# A nanobody at the first helix of a heptose phosphatase

An asparagine sits at the end of the first helix of D,D-heptose 1,7-bisphosphate phosphatase from Desulfobacterales, offering an amide that can both give and accept hydrogen bonds. The starting design in this run, a nanobody, gathered its CDR1 and CDR2 loops around that side chain. Every structure and binding outcome here was computed, and none was measured.

The target, possibly one domain of the protein: MDSDTEKLIKENENSPVIFLDRDGVINQDSPEYIKNRSEFHFIPGSIEAIRLLTQNSFTCIVISNQSMVNRKISTLKDLMEIHSYMLSELNSQGGHIHDIFYCPHKPDENCMCRKPKPAMIEAAASKYSIDISQSIMIGDSLKDIQCAHNAGCHAILVRTGNGKKTESLLSENGLKTSFVADCLLDAAKWVVKN

The starting nanobody: EVQLVESGGGLVQPGGSLRLSCAASGRTSGLFADGWFRQAPGKGRELVASIGGFLGKTYYPDSVEGRFTISRDNAKRMVYLQMNSLRAEDTAVYYCAALYKDPSGEYHLYWGQGTQVTVSS

Predicted complex (target, then binder):
């Protein structure tokens, strides 16, 4: 590899990462939690969206709050089975999630990782040498958008899940996004174009 | 395959400004970074600006920081270098470069033909 290529790689090796919420973004959300594999259903277009991002050399990492684990509504084993199913279905269609970070804690446990705290994004950045300032968090809730702001990355809101309600609350909470998308596929198309 | 064509070089007085343009054609996916390099007579080629392929993070060495600005127009597939407060030391052939990463993870660096910038009274 010649020295000019190495210089460009060095100055740009912290390429942007797409951080994705899971529930309400990739899969249908539920007020009763997604407790096991049989309750996990992709939102139409989500598989295509992640394939599109993968084919355009973006790295996708999931960042999710999964309090159902510490609420004992579901087990860590059940969560891992959901993750395995999701990754297998995406991979069979040419999509790739590079890693999954989740917080199992209830809100009242005062943990260090639960969104809107930026710790899961920061952990991913430490692990993979990610430039957070060039990265995007895609989510459907205020916690996701605030998490992006707290971490210092860009945010995209999707209108799936809780996103329509979240959109109406952005201004009064002093929050801005780079884009507001109808769904993950719409967000992915915007990301590839821009 | 990517082709790059520079334009906008020329003769300019010290303290002046010049804007270089680089038009890209061919493959569009996998862009890792665009860059501007320069090579003065008898010297090695040096990177003077780069812009990341996605959200456009920029880099400049100290020798040009604050005077040069790289930018990109994705719709036109153009990369620009705005050069202000030019000095005799900026005299060089300027090259645009584009680094692509294919799905296998291999890097491919493409170059323009170069455009001369001469800073002289």
């Amino acid at each position: 590899m010649d020295s000019d290529t190495e210089k460009l790689i060095k100055e740009n090796e912290n390429s942007p990462v797409i951080f994705l919420d899971r529930d309400g973004v990739i899969n249908q959300d539920s007020p009763e939690y997604i407790k096991n594999r049989s309750e996990f259903h992709f939102i139409p277009g989500s598989i295509e969206a992640i394939r599109l991002l993968t084919q355009n050399s973006f790295t996708c990492i999931v960042i999710s709050n999964q309090s159902m684990v510490n609420r004992k509504i579901s087990t860590l084993k059940d969560l891992m089975e959901i993750h395995s199913y999701m990754l297998s279905e995406l991979n069979s269609q040419g999509g790739h999630i590079h890693d999954i970070f989740y917080c199992p804690h209830k809100p009242d446990e005062n943990c260090m990782c639960r969104k809107p705290k930026p710790a899961m994004i920061e952990a991913a950045a430490s692990k993979y040498s990610i430039d957070i300032s060039q990265s995007i968090m895609i989510g459907d809730s205020l916690k996701d958008i605030q998490c992006a702001h707290n971490a210092g990355c860009h945010a995209i809101l999707v209108r799936t899940g809780n996103g329509k309600k979240t959109e109406s609350l952005l201004s009064e909470n002093g929050l801005k996004t780079s884009f507001v998308a109808d769904c993950l596929l719409d967000a992915a198309k915007w990301v590839v174009k821009n | 395959e990517v082709q790059l064509v520079e334009s906008g070089g020329g003769l300019v007085q010290p303290g002046g400004s010049l804007r270089l343009s680089c038009a890209a054609s061919g493959r569009t996916s996998g862009l890792f970074a665009d860059g501007w390099f320069r090579q003065a007579p008898g010297k090695g080629r040096e990177l003077v600006a780069s812009i990341g392929g996605f959200l456009g993070k920029t880099y400049y060495p100290d020798s040009v920081e604050g005077r040069f600005t790289i930018s990109r127009d994705n719709a036109k597939r153009m990369v620009y270098l705005q050069m202000n407060s030019l000095r005799a030391e900026d005299t060089a052939v300027y090259y645009c470069a584009a680094l692509y990463k294919d799905p296998s993870g291999e890097y491919h660096l493409y170059w323009g033909q170069g455009t001369q910038v001469t800073v002289s009274s």

Numbering runs sequentially along each chain, without an antibody scheme. The asparagine is target N12. The binder's framework and CDR3 lay along the helix leading up to it, while CDR2 reached a largely hydrophobic patch around target P16, F58, I136 and V191. Each round was compared with the parent, meaning the leading design at that point.

## CDR1 and CDR2 around the asparagine

Round 1 changed the binder by F32D, and predicted binding suffered. In CDR1, F32 had rested against target I9 and N12, whereas the aspartate variant could not be placed reliably. A small, charged side chain is probably a poor substitute for a ring beside an isoleucine.

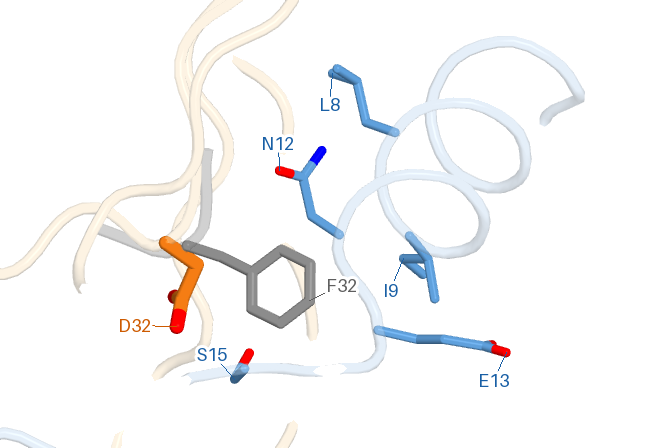
F32D overlaid on the parent's pose near target I9 and N12, with the old side chain gray, the new one orange and target residues blue, as in all close-ups. Each close-up shows one of several predicted models, with close polar atoms joined by dashes; the text goes by what most predictions agree on, which may be fewer bonds.

Round 2 paired S29P with G52K, which weakened predicted affinity. Binder S29 had no consistent partner, but the backbone of G52 had hydrogen-bonded to target N12. The variant had no dependable binding mode, and the loss could not be assigned to either replacement.

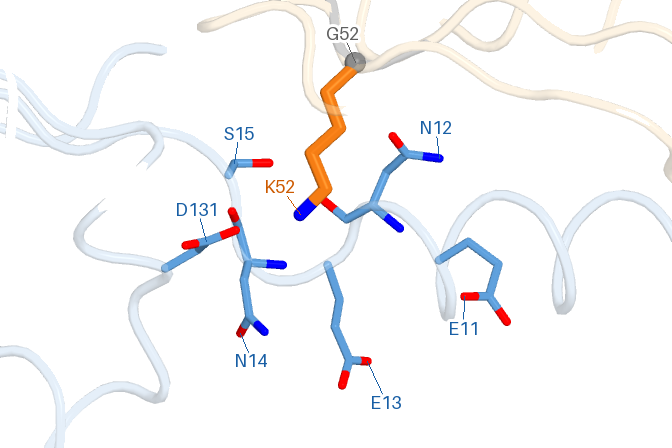
G52K overlaid on the parent's pose, near target E11, N12 and D131.

In round 3, F32L with L55F was predicted to make binding no different. The leucine only grazed target N12 and S15, while F55 kept the old contacts with Q134, I136 and H154 and added S135. Binder L99 reached target I9, but S50 and G52 lost their hydrogen bonds to N12. Gains and losses may have cancelled, and the parent stayed.

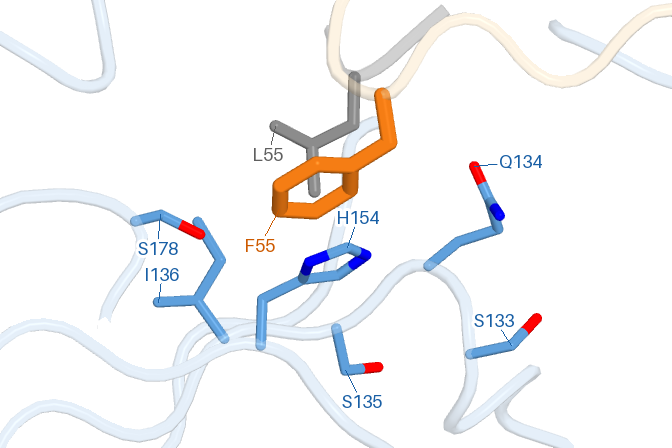
L55F beside target Q134, S135, I136 and H154.

Round 4's variant, S29P with L55F, was judged equivalent to the parent in computed binding. Proline stayed clear of the target, as serine had. F55 met the same target residues as leucine, while binder F54 lost touch with target F58. Position 55 seemed to accept a ring without obvious profit.

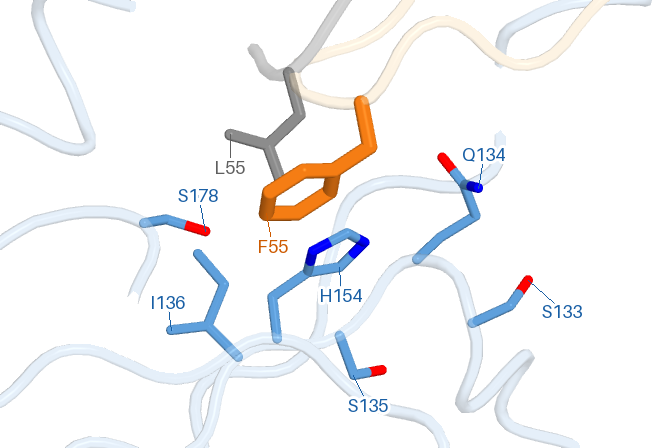
L55F near target Q134, I136 and H154.

## The helix face and the hydrophobic patch

Carrying L109F, the round 5 binder formed a weaker modelled interaction than the parent. In CDR3, L109 had lain against target D4 and T5, early in the helix. With phenylalanine the complex became uncertain, perhaps because the rigid ring fitted that spot less well.

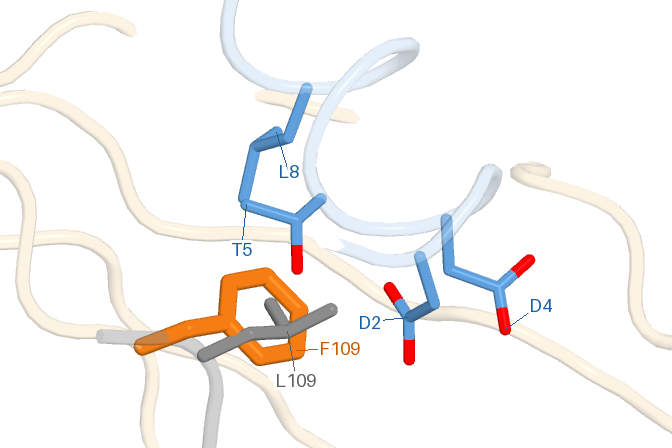
L109F by target D4, T5 and L8.

When round 6 put F54Y into the binder, predicted affinity held. The pose moved, however. F54 had nestled among target P16, F58, I136, V191 and N194, whereas tyrosine lay against Y128 and S129. Binder L55 traded I136 and H154 for H98, and K57 lost its salt bridge to target D131. The hydroxyl may have been unwelcome in the greasy patch, and the variant was not kept.

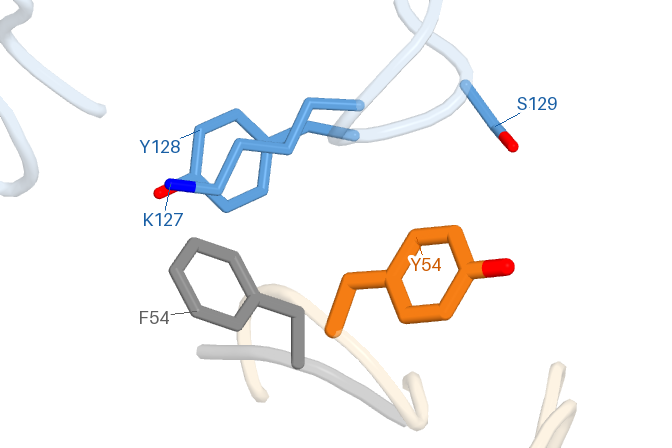
F54Y near target Y128 and S129, with the old binder overlaid on the new pose.

Round 7 introduced F32Y, with no net effect on predicted binding. Tyrosine preserved the contacts with target I9 and N12 and added hydrogen bonding to their backbone. But the binder shifted, drawing F54 away from target F58, I136 and V191. The polar gain was plausibly paid for in hydrophobic contact, and the parent remained.

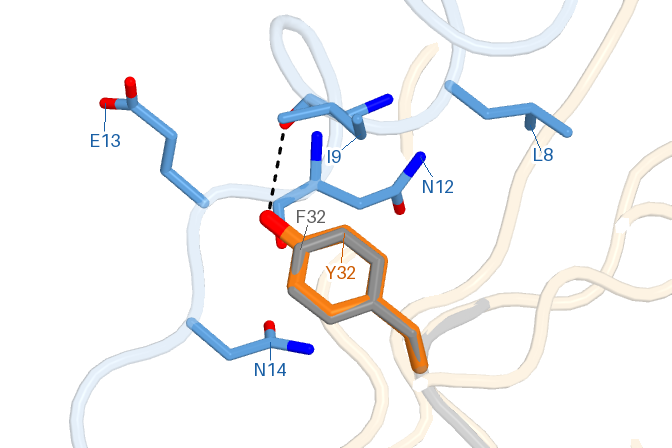
F32Y at target I9 and N12, with the old binder overlaid on the new pose.

Round 8's replacements, L99I and Y107T, lowered computed affinity. Binder L99 had covered target T5 and L8, and Y107 had leaned on I9. No trustworthy complex emerged. Both new residues branch close to the backbone and may have covered the helix less well, though their effects were not separated.

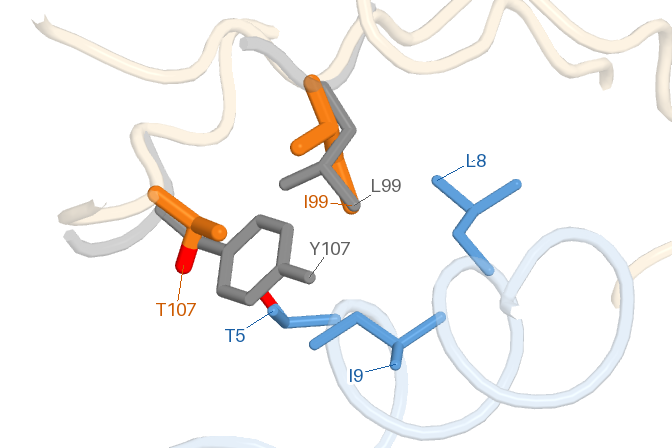
L99I and Y107T overlaid on the parent's pose, by target T5, L8 and I9.

In round 9, F32I with L109E was expected to make binding weaker. The old side chains had touched opposite ends of the helix, at target I9 and N12 and at D4 and T5, and the variant found no convincing pose. Glutamate near target D4 could be repelled, but the isoleucine may also have contributed.

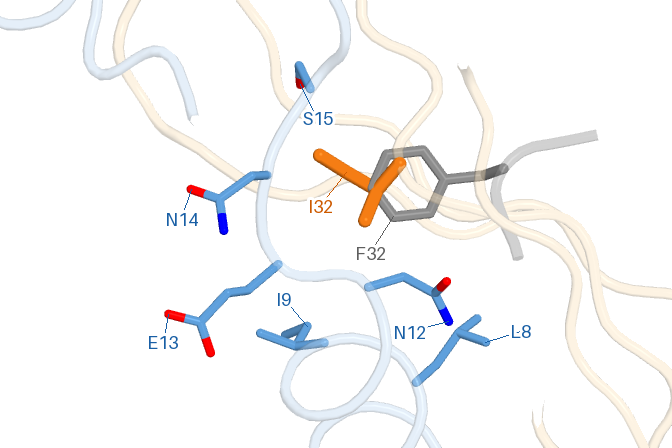
F32I near target I9, N12 and E13.

Round 10 compared F32L plus Y107I with the parent, and predicted binding was judged far better. Both aromatic residues had touched target I9, but their smaller successors settled against E13, whose side chain has a nonpolar stem. In the framework, F37 gained target T5 and L47 made a backbone hydrogen bond to D4. Binder R45 gave up its salt bridge to D4, and S50 its hydrogen bond to N12.

Slimmer side chains may have let the helix seat differently. F32L had brought no gain alongside L55F, but Y107I was never tried alone, so the credit belonged to the pair. This design became the parent.

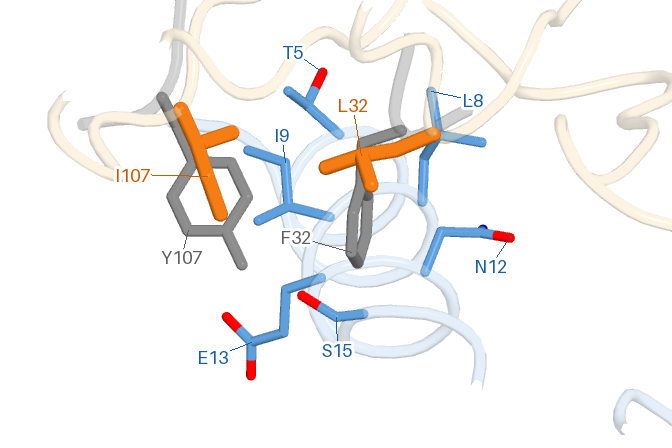
F32L and Y107I near target I9, N12 and E13.

## The edges of the site

Carrying S29P alone, the round 11 binder had a weaker predicted interaction than its new parent. Serine had brushed target N56, and proline brushed S57 instead. Binder T28 gained a backbone hydrogen bond to S57 and L32 reached N12 and S15. However, K57 lost its salt bridge to target D131, and K101 its hydrogen bond to S15. Those losses may have outweighed the gains.

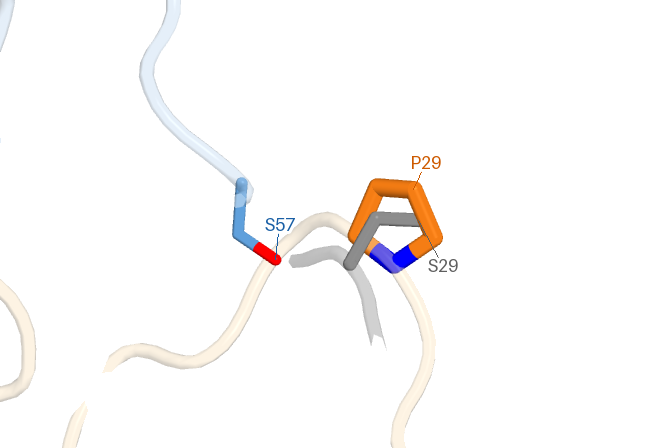
S29P beside target S57, with the old binder overlaid on the new pose.

When round 12 put K57H and L109G into the binder, predicted affinity fell sharply. Binder K57 had paired with target D131 and lain against Q134, while L109 lightly touched T5 and L8. The variant could not be docked with confidence. Histidine is shorter than lysine and mostly uncharged, and glycine could loosen CDR3, so either might have been responsible.

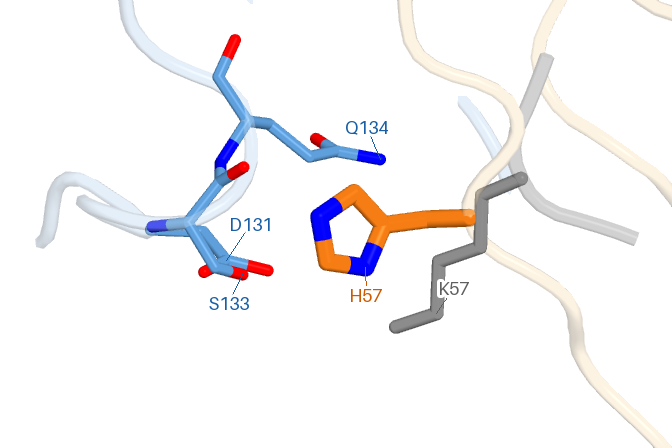
K57H by target D131, S133 and Q134.

## The end of the helix

Round 13 changed the binder by L32Y, and a large drop in predicted binding followed. Leucine had sat against target E13, but with tyrosine no reliable pose appeared. Tyrosine had been tolerated here in round 7, which suggests that the reseated interface no longer had room for it.

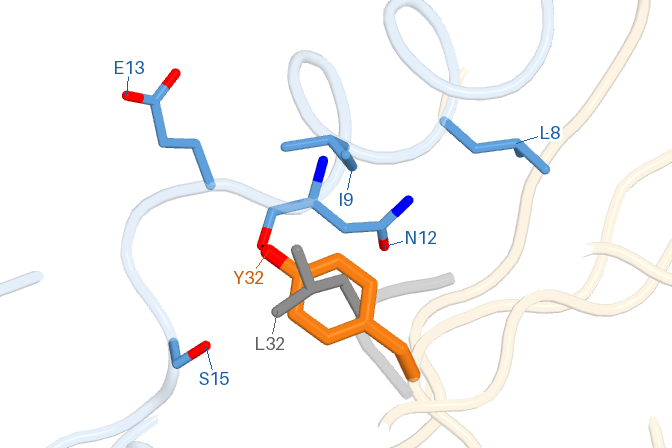
L32Y near target I9, N12 and E13.

Round 14's replacement, G52K, improved predicted affinity. Glycine had only skimmed target N12. Lysine hydrogen-bonded to N12 and to the backbone of E11, and lay against Q134, which binder F54 no longer touched. Binder L55 also gained a backbone-to-backbone hydrogen bond with target N194.

A helix's last turn exposes carbonyl oxygens, natural partners for a lysine's amino group. The same replacement had been part of a losing pair in round 2, so its value probably depended on the surrounding design. K52 was carried forward.

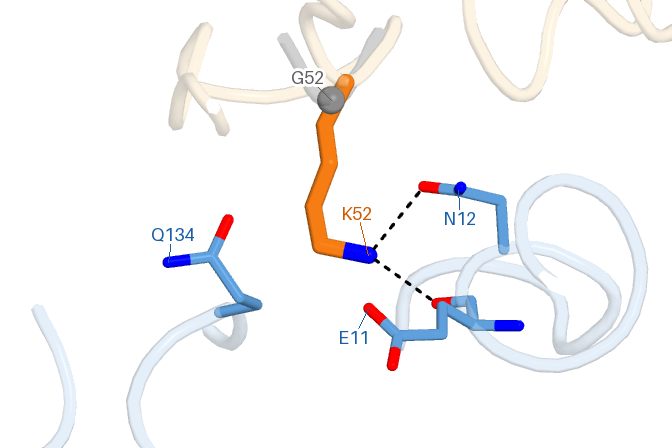
G52K with target E11, N12 and Q134.

In round 15, K52Y was predicted to make binding much weaker. Tyrosine kept the contact with target Q134 but lost the hydrogen bonds to E11 and N12, and the bond between binder L55 and target N194 vanished too. Filling space was apparently insufficient without lysine's flexible reach and charged tip.

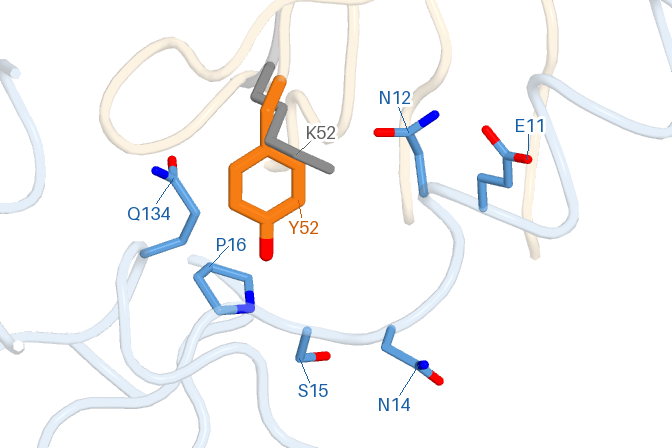
K52Y near target E11, N12 and Q134.

## CDR1 and the base and tip of CDR2

Round 16's variant, S29P with D34N, was judged better than the parent in computed binding. Proline rested against target N56, as serine by then did, and neither residue at binder position 34 had a lasting target contact. The contacts therefore did not explain the gain. A stiffer loop or one less negative charge might have helped, but proline alone had hurt an earlier parent, and D34N was never isolated. Both were kept.

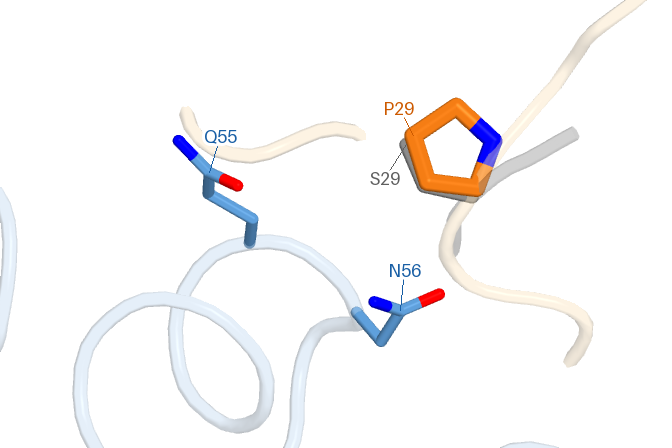
S29P next to target Q55 and N56.

Carrying S50R and F54L, the round 17 binder formed a far weaker modelled interaction than the parent. Binder S50 had just reached target L8, while F54 had been surrounded by P16, I18, F58, I136 and V191. The variant's placement was uncertain. Arginine may have crowded the helix, leucine may have underfilled the patch, or both.

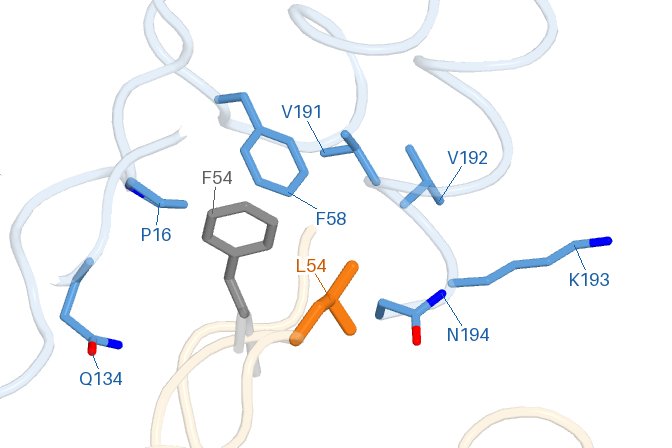
F54L overlaid on the parent's pose, near target P16, F58 and V191.

## What the target wants

The best design was the one from round 16, carrying S29P, F32L, D34N, G52K and Y107I. Its interface was modelled with confidence, and its predicted binding was far better than the starting nanobody's.

Its sequence: EVQLVESGGGLVQPGGSLRLSCAASGRTPGLLANGWFRQAPGKGRELVASIKGFLGKTYYPDSVEGRFTISRDNAKRMVYLQMNSLRAEDTAVYYCAALYKDPSGEIHLYWGQGTQVTVSS

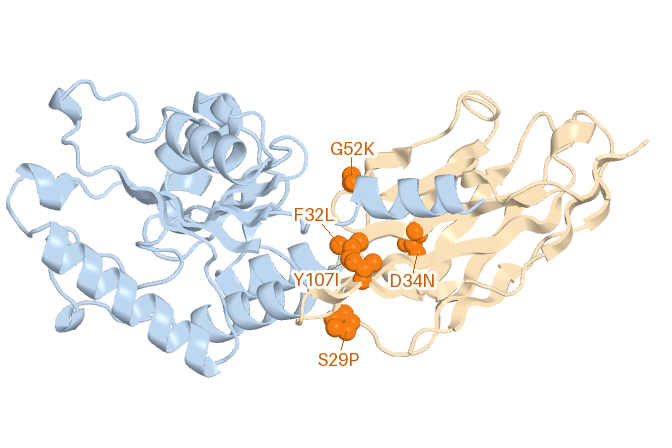
The final complex, with the target pale blue, the binder pale orange and side chains that differ from the start as orange spheres.

Along the target's first helix, the predictions favor nonpolar cover: binder F37 and L47 near D4, L99 against I9 and N12, and the aliphatic pair L32 and I107 against E13. With that pair in place, they favor lysine at 52, hydrogen-bonding to target N12 and the E11 backbone. Binder K101 adds hydrogen bonds around target E13, S15 and S57, though it was never varied.

For the patch around target P16, F58, I136 and V191, the predictions favor keeping phenylalanine at binder position 54, with leucine sufficient at 55. Binder K57 and L109 are best left alone, although the salt bridge from K57 to target D131 was absent from the final model. P29 and N34 are supported only as a pair.

The predictions argue against aspartate at 32, phenylalanine at 109, and tyrosine at 32 or 52 in the reseated interface. Tyrosine at 54 risks moving the binder off the patch. Above all, they favor judging each side chain in its current surroundings, since the same replacement could fare differently in a different parent.